# Designing a nanobody against YhcF

The target is the DNA-binding transcriptional regulator YhcF (GntR family), from the Terrabacteria group.

Target sequence: MILDFNSEKAIYLQLAEAIEDNVLKDIFEEESQIPSTTEMSVSFKINPATAGKGVNLLVDEGIIYKKRGVGMFVSVGAKEKILSKRKESFYEGFICALINEAEKLNITKSEIIKMIERGFDDECN

Starting nanobody, numbered sequentially rather than by an antibody scheme: ELQLVESGGGLVQAGGSLTVSCAASGFTIVKYYMGWSRQAPGKERELVAGIFVFGITEYADTVKGRFTISRDNAKNTLYLQMNSLKPEDTAMYYCARSDKFALQGLEDFDYWGQGTQVTVSG

Predicted complex (target, then binder):
């Protein structure tokens, strides 16, 4: 995944999401080592402070942990924590936005439900 | 047993295009740094392109804008699409894997394929 420097979403949040995505995909298995802050900074071409901020967010949430003198590792239960967090925010991040836009366009609840059914039939790609 | 099997090499005219593939078995390519290197006759092996575990790609200056590294995770296969080929691109092309998160040199690769020959005429 490439960071979007033109996005309104902060780069350190995008980095945190990239790490979370690799955990969800089992690319970074629980208890396995992940790239260092320096390696991420070099690979993503971002300054170390920004990379550190993204990493520290995940450390504070218990998704990754640091072993002094060794590196950073995926916490046990990290995958479940990430899924819970994303499901809890799903309503606020997507459903509320959908409903607000539908109200502006006078799209009814019944019409939205049909659109959602069409989307699950692979209409959205 | 770990295997990397390259294919798709051949003879192509200058200005042409070619895609080489590397089928991996015994490990999952998305968990590793994967790379393409090449060796022309009488020359040292050089890194051509690499793909990092986050999907970030890197290229040698001599191939930037002409070559594209990619992977198909479902087929566990690495690709190198080569466009605007030049006689200077003639080489044996090798697929390689590293267990390091970042490369400092070709010695960081721990597995290599047999190679596939690409010959650019004209």

All structures and binding effects described here are computed, not measured.

## Trial 1

The binder's Val30, in CDR1, touches target Ile27, and its Phe101, in CDR3, lies along target Gln33, Ile34 and Pro35. Its Phe54, in CDR2, sits among target Ala18, Ile19, Asn22, Phe28, Pro35, Met40 and Phe44, with a backbone hydrogen bond to Met1. How do V30L, F54Q and F101N together alter the interaction?

The predicted interaction is diminished, and no reliable bound structure emerges. Trading two aromatic rings for polar amides plausibly costs hydrophobic packing, though the three effects cannot be separated. The starting sequence remains the working design, the one on which the next trial builds.

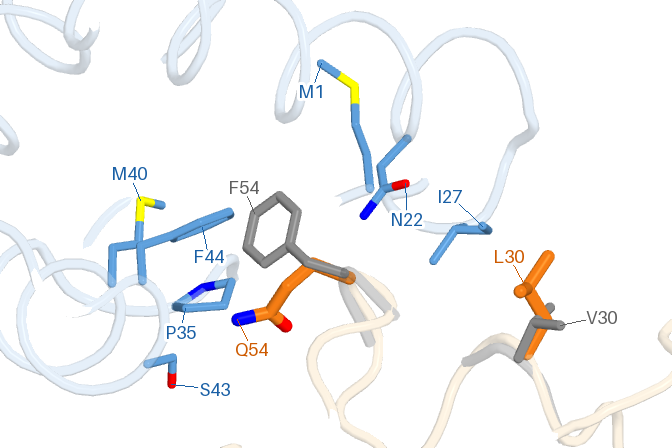
F54Q and V30L, overlaid on the earlier pose near target Ile27, Met40 and Phe44, with old side chains gray, new ones orange and target residues blue. Each close-up shows one of several predicted models, with close polar atoms joined by dashes; the description keeps to bonds found in a majority of the models.

## Trial 2

In the binder's CDR2, Val53 rests against target Phe28, and Ile56 against target Ser43 and Phe44. Say we introduce V53Y and I56F, along with F101R beside target Pro35. Is that a gain, a loss or no real change in binding?

It is a predicted loss, with no dependable placement of the binder. Two added rings may crowd CDR2, or arginine may suit the uncharged target loop poorly.

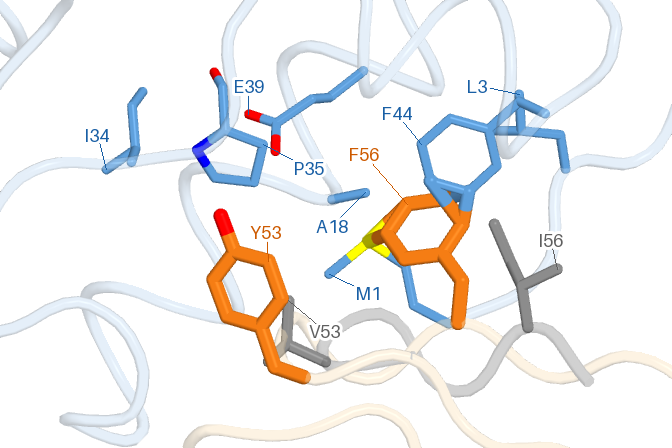
I56F and V53Y, with target residues including Met1, Pro35 and Phe44.

## Trial 3

V53R, I56S and F101M change the same binder positions, which face target Phe28, Phe44 and Pro35, respectively. Relative to the working design, would they be expected to raise or lower binding?

They most likely lower it, and the modelled pose is uncertain. One possible cause is that a charged arginine and a small serine cover the target's two phenylalanines less well than branched hydrocarbon side chains do.

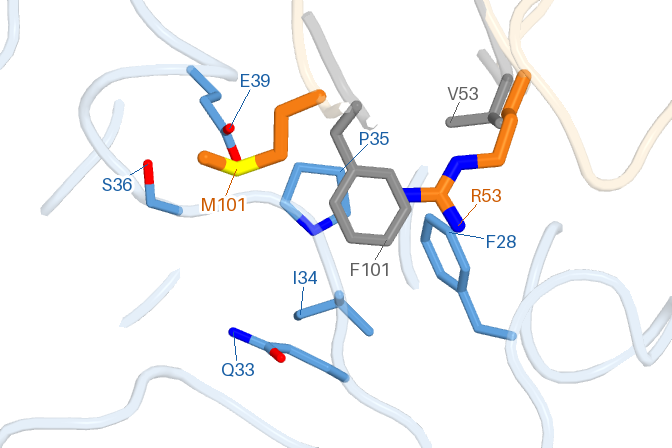
F101M and V53R, superimposed on the earlier pose near target Phe28, Gln33 and Pro35.

## Trial 4

F54T alone replaces the binder ring lodged among target Phe28, Pro35, Met40 and Phe44. Is it true that this variant no longer binds as well as the working design?

It is true: the prediction is weaker binding, without a trustworthy pose. Here the effect belongs to one position. Threonine is short and partly polar, so it probably leaves much of this hydrophobic pocket unfilled.

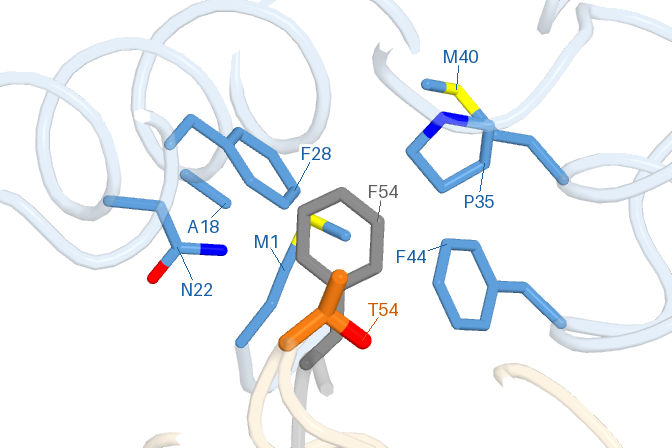
F54T amid target Phe28, Pro35, Met40 and Phe44.

## Trial 5

Binder Phe52 leans on target Pro35 and Ser43. F52N comes with V30I beside target Ile27, F54V in the pocket and I56P beside target Phe44. Would this variant bind better or worse than the working design?

It is predicted to bind worse, and its contacts cannot be assigned. Valine may underfill the pocket, as threonine seems to, while proline could distort the CDR2 backbone. The result says little about the other two substitutions individually.

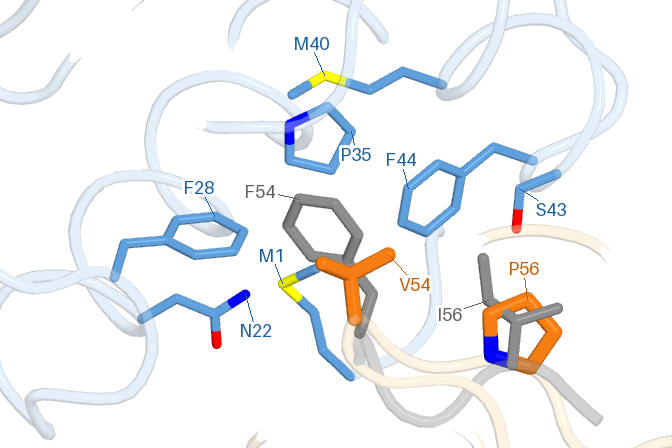
F54V and I56P, with target Phe28, Met40, Ser43 and Phe44.

## Trial 6

V30Y, F54Y and I56W enlarge the binder side chains that meet target Ile27, the pocket and target Phe44. G55M adds a side chain where the binder has no steady contact. What do these four substitutions do to the interaction?

They diminish it in the prediction, leaving no well-defined complex. Three larger residues in a row may be too much for CDR2, and losing glycine may restrict the backbone angles the loop needs.

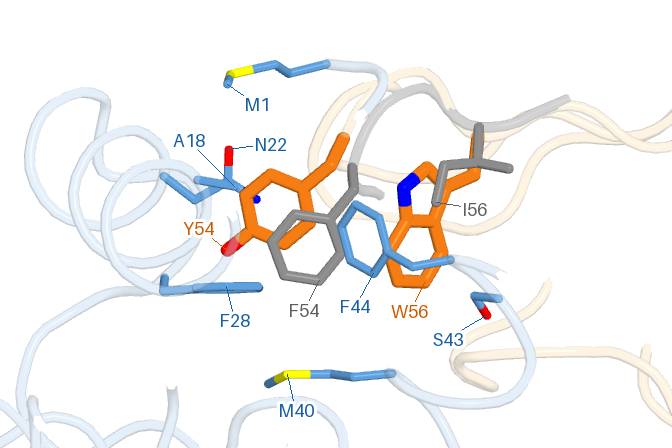
F54Y and I56W, placed on the earlier pose beside target Phe28, Met40 and Phe44.

## Trial 7

The binder's Phe52, Phe54 and Phe101 all touch target Pro35. Suppose F52V shrinks the first, F54W enlarges the second and F101Y adds a hydroxyl to the third. Does binding gain, lose or hold steady?

The computed result is a loss. With no credible pose, contacts cannot explain it, and no single substitution can take the blame.

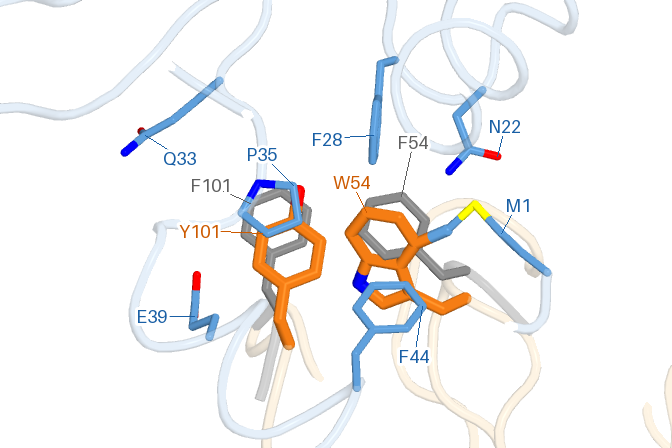
F54W and F101Y, with target Phe28, Gln33, Pro35 and Phe44.

## Trial 8

F101Q puts a flexible, polar side chain in place of the binder ring lying on target Gln33, Ile34 and Pro35. Should we expect it to raise or lower binding?

It is predicted to raise binding, and this variant becomes the working design. Gln101 still touches target Pro35 and now reaches Glu39, on a target helix, with both packing and a backbone hydrogen bond. Binder Ala102 also meets target Val42, although Phe54 loses target Asn22 and Ile56 loses target Ser43. A reasonable inference is that CDR3 settles against the helix in a way that outweighs those losses.

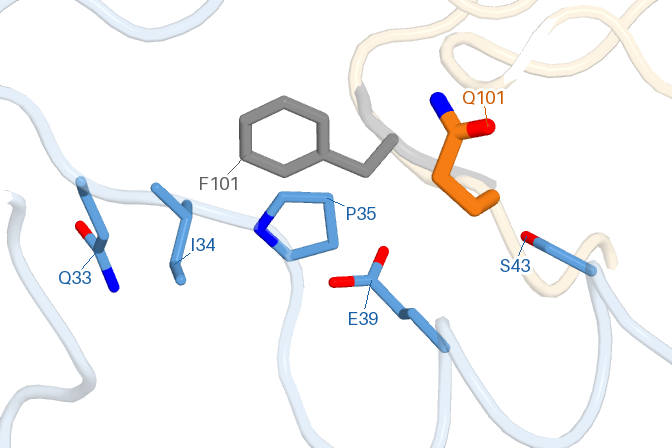
F101Q beside target Gln33, Ile34, Pro35 and Glu39.

## Trial 9

In the working design, Val30 touches target Ile27, Phe52 touches target Val42 and Ser43, and Ala102 also meets that valine. With V30I, F52N and A102G, the binder holds the target less well: true or false?

False; it is now predicted to bind better, and all three substitutions carry forward. Ile30 keeps the contact with target Ile27, Asn52 hydrogen-bonds to target Ser43, and Gly102 only grazes target Glu39. Target Asn22 gains a backbone hydrogen bond from binder Val53 and renewed contact with binder Phe54. A compact amide may suit the serine and let CDR2 seat more closely, but this trial does not isolate it.

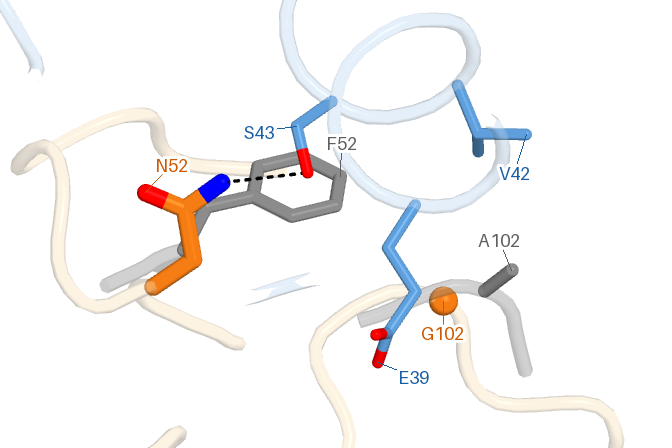
F52N and A102G near target Glu39, Val42 and Ser43.

## Trial 10

I30V, Q101F and G102A restore starting residues at binder positions that now touch target Ile27, Pro35 and Glu39. F54W accompanies them, replacing the phenylalanine in the pocket. Is binding better or worse than in the working design?

The model favors the variant, which becomes the working design. Trp54 keeps the backbone bond to target Met1 and most pocket contacts, exchanging target Ile19 and Asn22 for Ser43. Phe101 covers target Gln33, Ile34 and Pro35 while retaining the packing and backbone bond to Glu39, which binder Ala102 also contacts.

CDR3 thus seems to combine aromatic packing with the hydrogen bond first seen with glutamine. Tryptophan was also present in trial 7, a reminder that a combination's result is no verdict on each member.

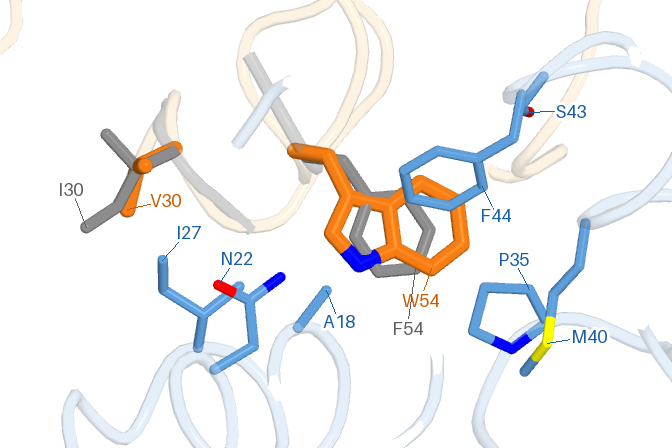
F54W and I30V, with target Ile27, Pro35, Met40 and Phe44.

## Trial 11

Binder Asn52 now makes only glancing contact with target Ser43. How does N52Y, on its own, alter the interaction?

The modelled interaction is greatly diminished. Tyr52 does rest against target Ser43, but two backbone hydrogen bonds disappear: binder Val53 to target Asn22, and binder Phe101 to target Glu39. The ring probably displaces both loops, so a residue with little contact of its own can still matter through its size.

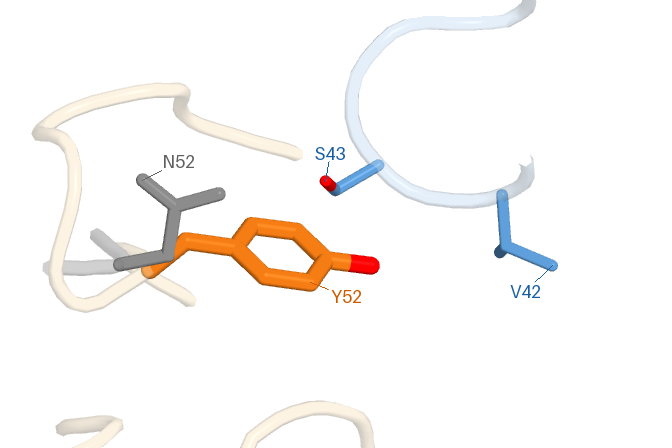
N52Y next to target Val42 and Ser43.

## Trial 12

Say we combine V30S, facing target Ile27, with Y33F, at a binder position lacking steady contact. We also make N52F beside target Ser43 and W54F in the pocket. Is the result a gain, a loss or no real change?

It is a large predicted loss, and the binder finds no convincing position. Returning a ring to position 52 may repeat the crowding inferred for tyrosine, while the smaller residues at 30 and 54 offer less hydrophobic surface.

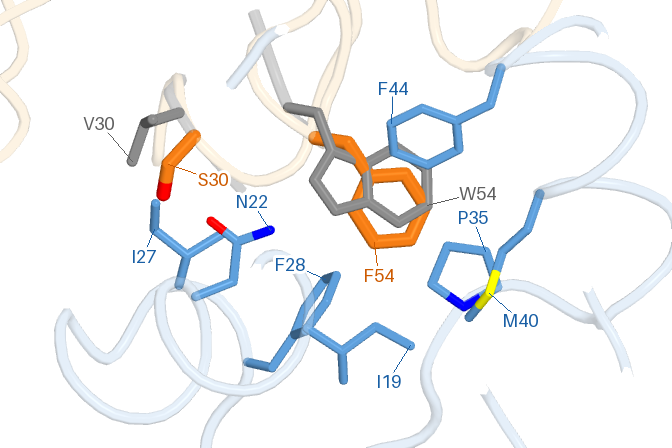
W54F and V30S, with target Ile27, Phe28, Met40 and Phe44.

## Trial 13

Binder Val30 contacts target Ile27, Ile56 contacts target Phe44, and Phe101 spans the target's Pro35 loop and Glu39. Would V30T, I56S and F101K be expected to raise or lower binding?

They are expected to lower it sharply, and the bound arrangement is unresolved. Lysine might seem a natural partner for target Glu39, but all three substitutions make hydrophobic contact points more polar, which may cost more than any charge attraction returns.

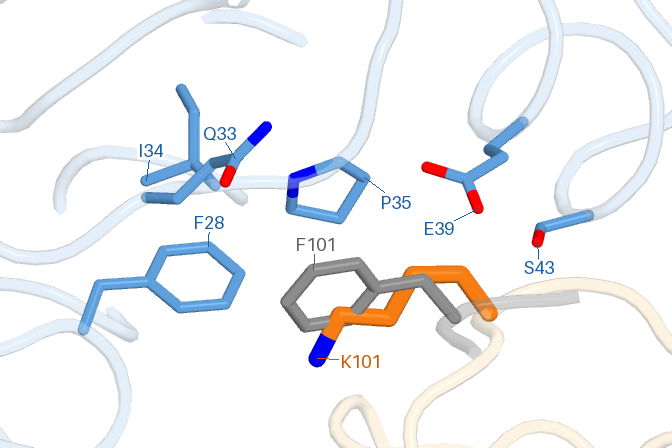
F101K, overlaid on the earlier pose near target Gln33, Pro35 and Glu39.

## Trial 14

W54F, I56V and A102G each trim a binder side chain: in the pocket, against target Phe44 and against target Glu39, respectively. Is it true that binding falls short of the working design's?

Yes, the variant is predicted to bind less well. Phe54 occupies the pocket, touching target Ile19 and Asn22 instead of Pro35 and Ser43, and Val56 still reaches target Phe44. Gly102 has no steady contact. Binder Phe101 gains target Ser43 but loses Ile34 and the backbone bond to Glu39. Together, the smaller side chains appear to loosen the fit.

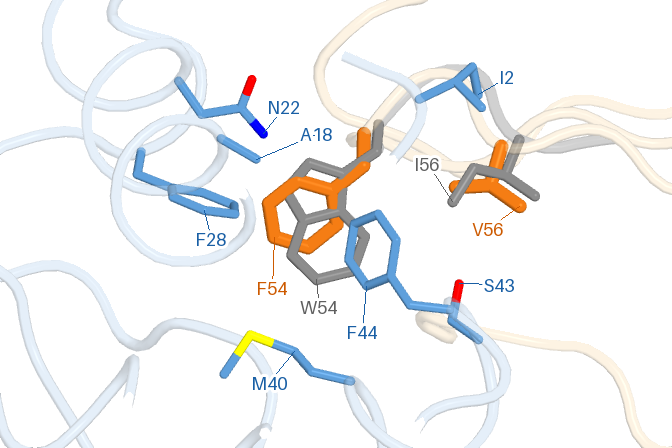
W54F and I56V among target Phe28, Met40, Ser43 and Phe44.

## Trial 15

V30L and N52R lengthen the binder residues beside target Ile27 and Ser43. W54P replaces the ring in the pocket, and F101E the ring against target Pro35 and Glu39. Would this variant bind better or worse?

It binds far worse in the prediction, with no reliable geometry to inspect. Proline probably cannot fill the pocket and may disturb the backbone pairing with target Met1, while glutamate could repel target Glu39.

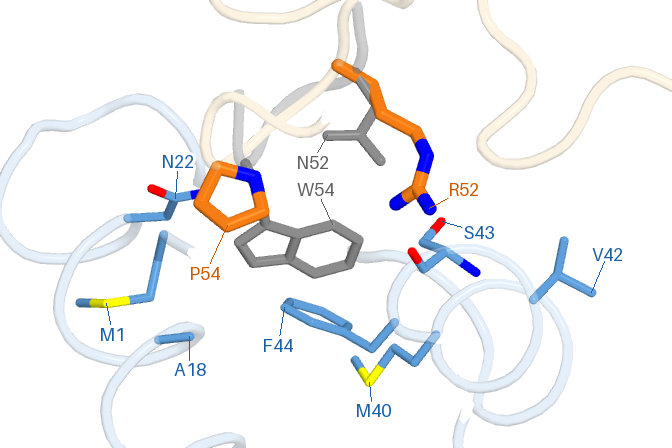
W54P and N52R, superimposed on the earlier pose near target Met1, Met40, Ser43 and Phe44.

## Trial 16

Binder Phe101 lies against target Gln33, Ile34, Pro35 and Glu39, with a backbone hydrogen bond to the last. How does F101L alone change the interaction?

The computed interaction is much weaker. Leu101 touches target Pro35, Glu39 and Ser43, but gives up Gln33, Ile34 and the hydrogen bond. Binder Ala102 also loses target Glu39. Since glutamine helped in an earlier background, the likely issue is how this residue positions CDR3, which hydrophobicity alone does not settle.

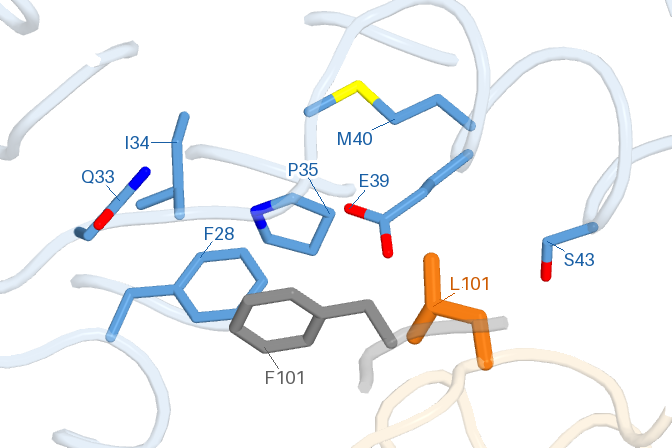
F101L, with target Gln33, Ile34, Pro35, Glu39 and Ser43.

## Trial 17

Binder Thr28 has no steady contact, Asn52 brushes target Ser43, and Ile56 rests on target Phe44. If we introduce T28D, N52F and I56T, does binding gain, lose or stay level?

The predicted loss is large, and no clear pose results. A ring at position 52 is again a suspect, as is a more polar neighbor for target Phe44, although the added charge could also contribute.

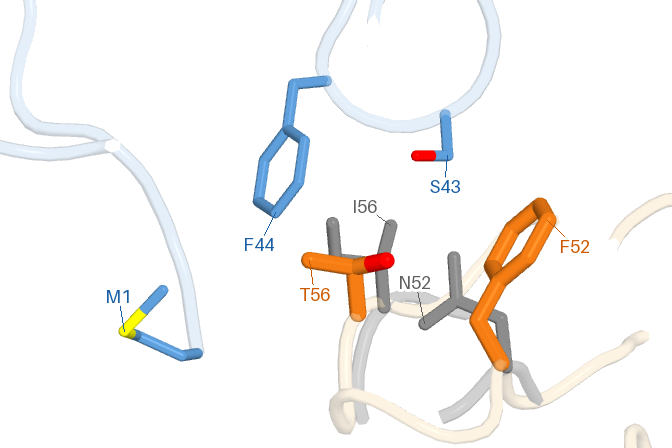
I56T and N52F near target Met1, Ser43 and Phe44.

## What this target wants from a binder

The best design overall comes from trial 10. It differs from the start only by F52N and F54W and is predicted to bind far better, with moderate confidence in the modelled interface.

Its sequence: ELQLVESGGGLVQAGGSLTVSCAASGFTIVKYYMGWSRQAPGKERELVAGINVWGITEYADTVKGRFTISRDNAKNTLYLQMNSLKPEDTAMYYCARSDKFALQGLEDFDYWGQGTQVTVSG

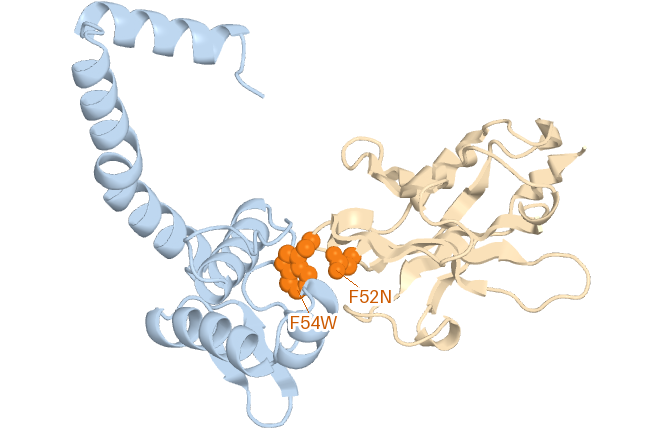
The whole final complex, with the target pale blue, the binder pale orange and side chains that differ from the start as orange spheres.

The predictions favor a large aromatic residue at binder position 54, filling the pocket formed by target Ala18, Phe28, Pro35, Met40 and Phe44 while its backbone pairs with Met1. The best combination has tryptophan there and a compact asparagine at 52. At binder position 101, they favor a residue that permits the backbone bond to target Glu39: glutamine in one setting, and phenylalanine, alongside Ala102, in the best design.

Around these anchors, binder Val30, Val53 and Ile56 supply modest hydrophobic side chains for target Ile27, Phe28 and Phe44, though none is tested alone. Val53 also makes a backbone bond to target Asn22, and binder Lys31, never varied, forms a salt bridge with target Glu29.

The clearest predicted penalties are for tyrosine at 52, threonine at 54 and leucine at 101. More tentatively, the combined substitutions argue against crowding CDR2, making its hydrophobic contacts polar or placing a charge at 101.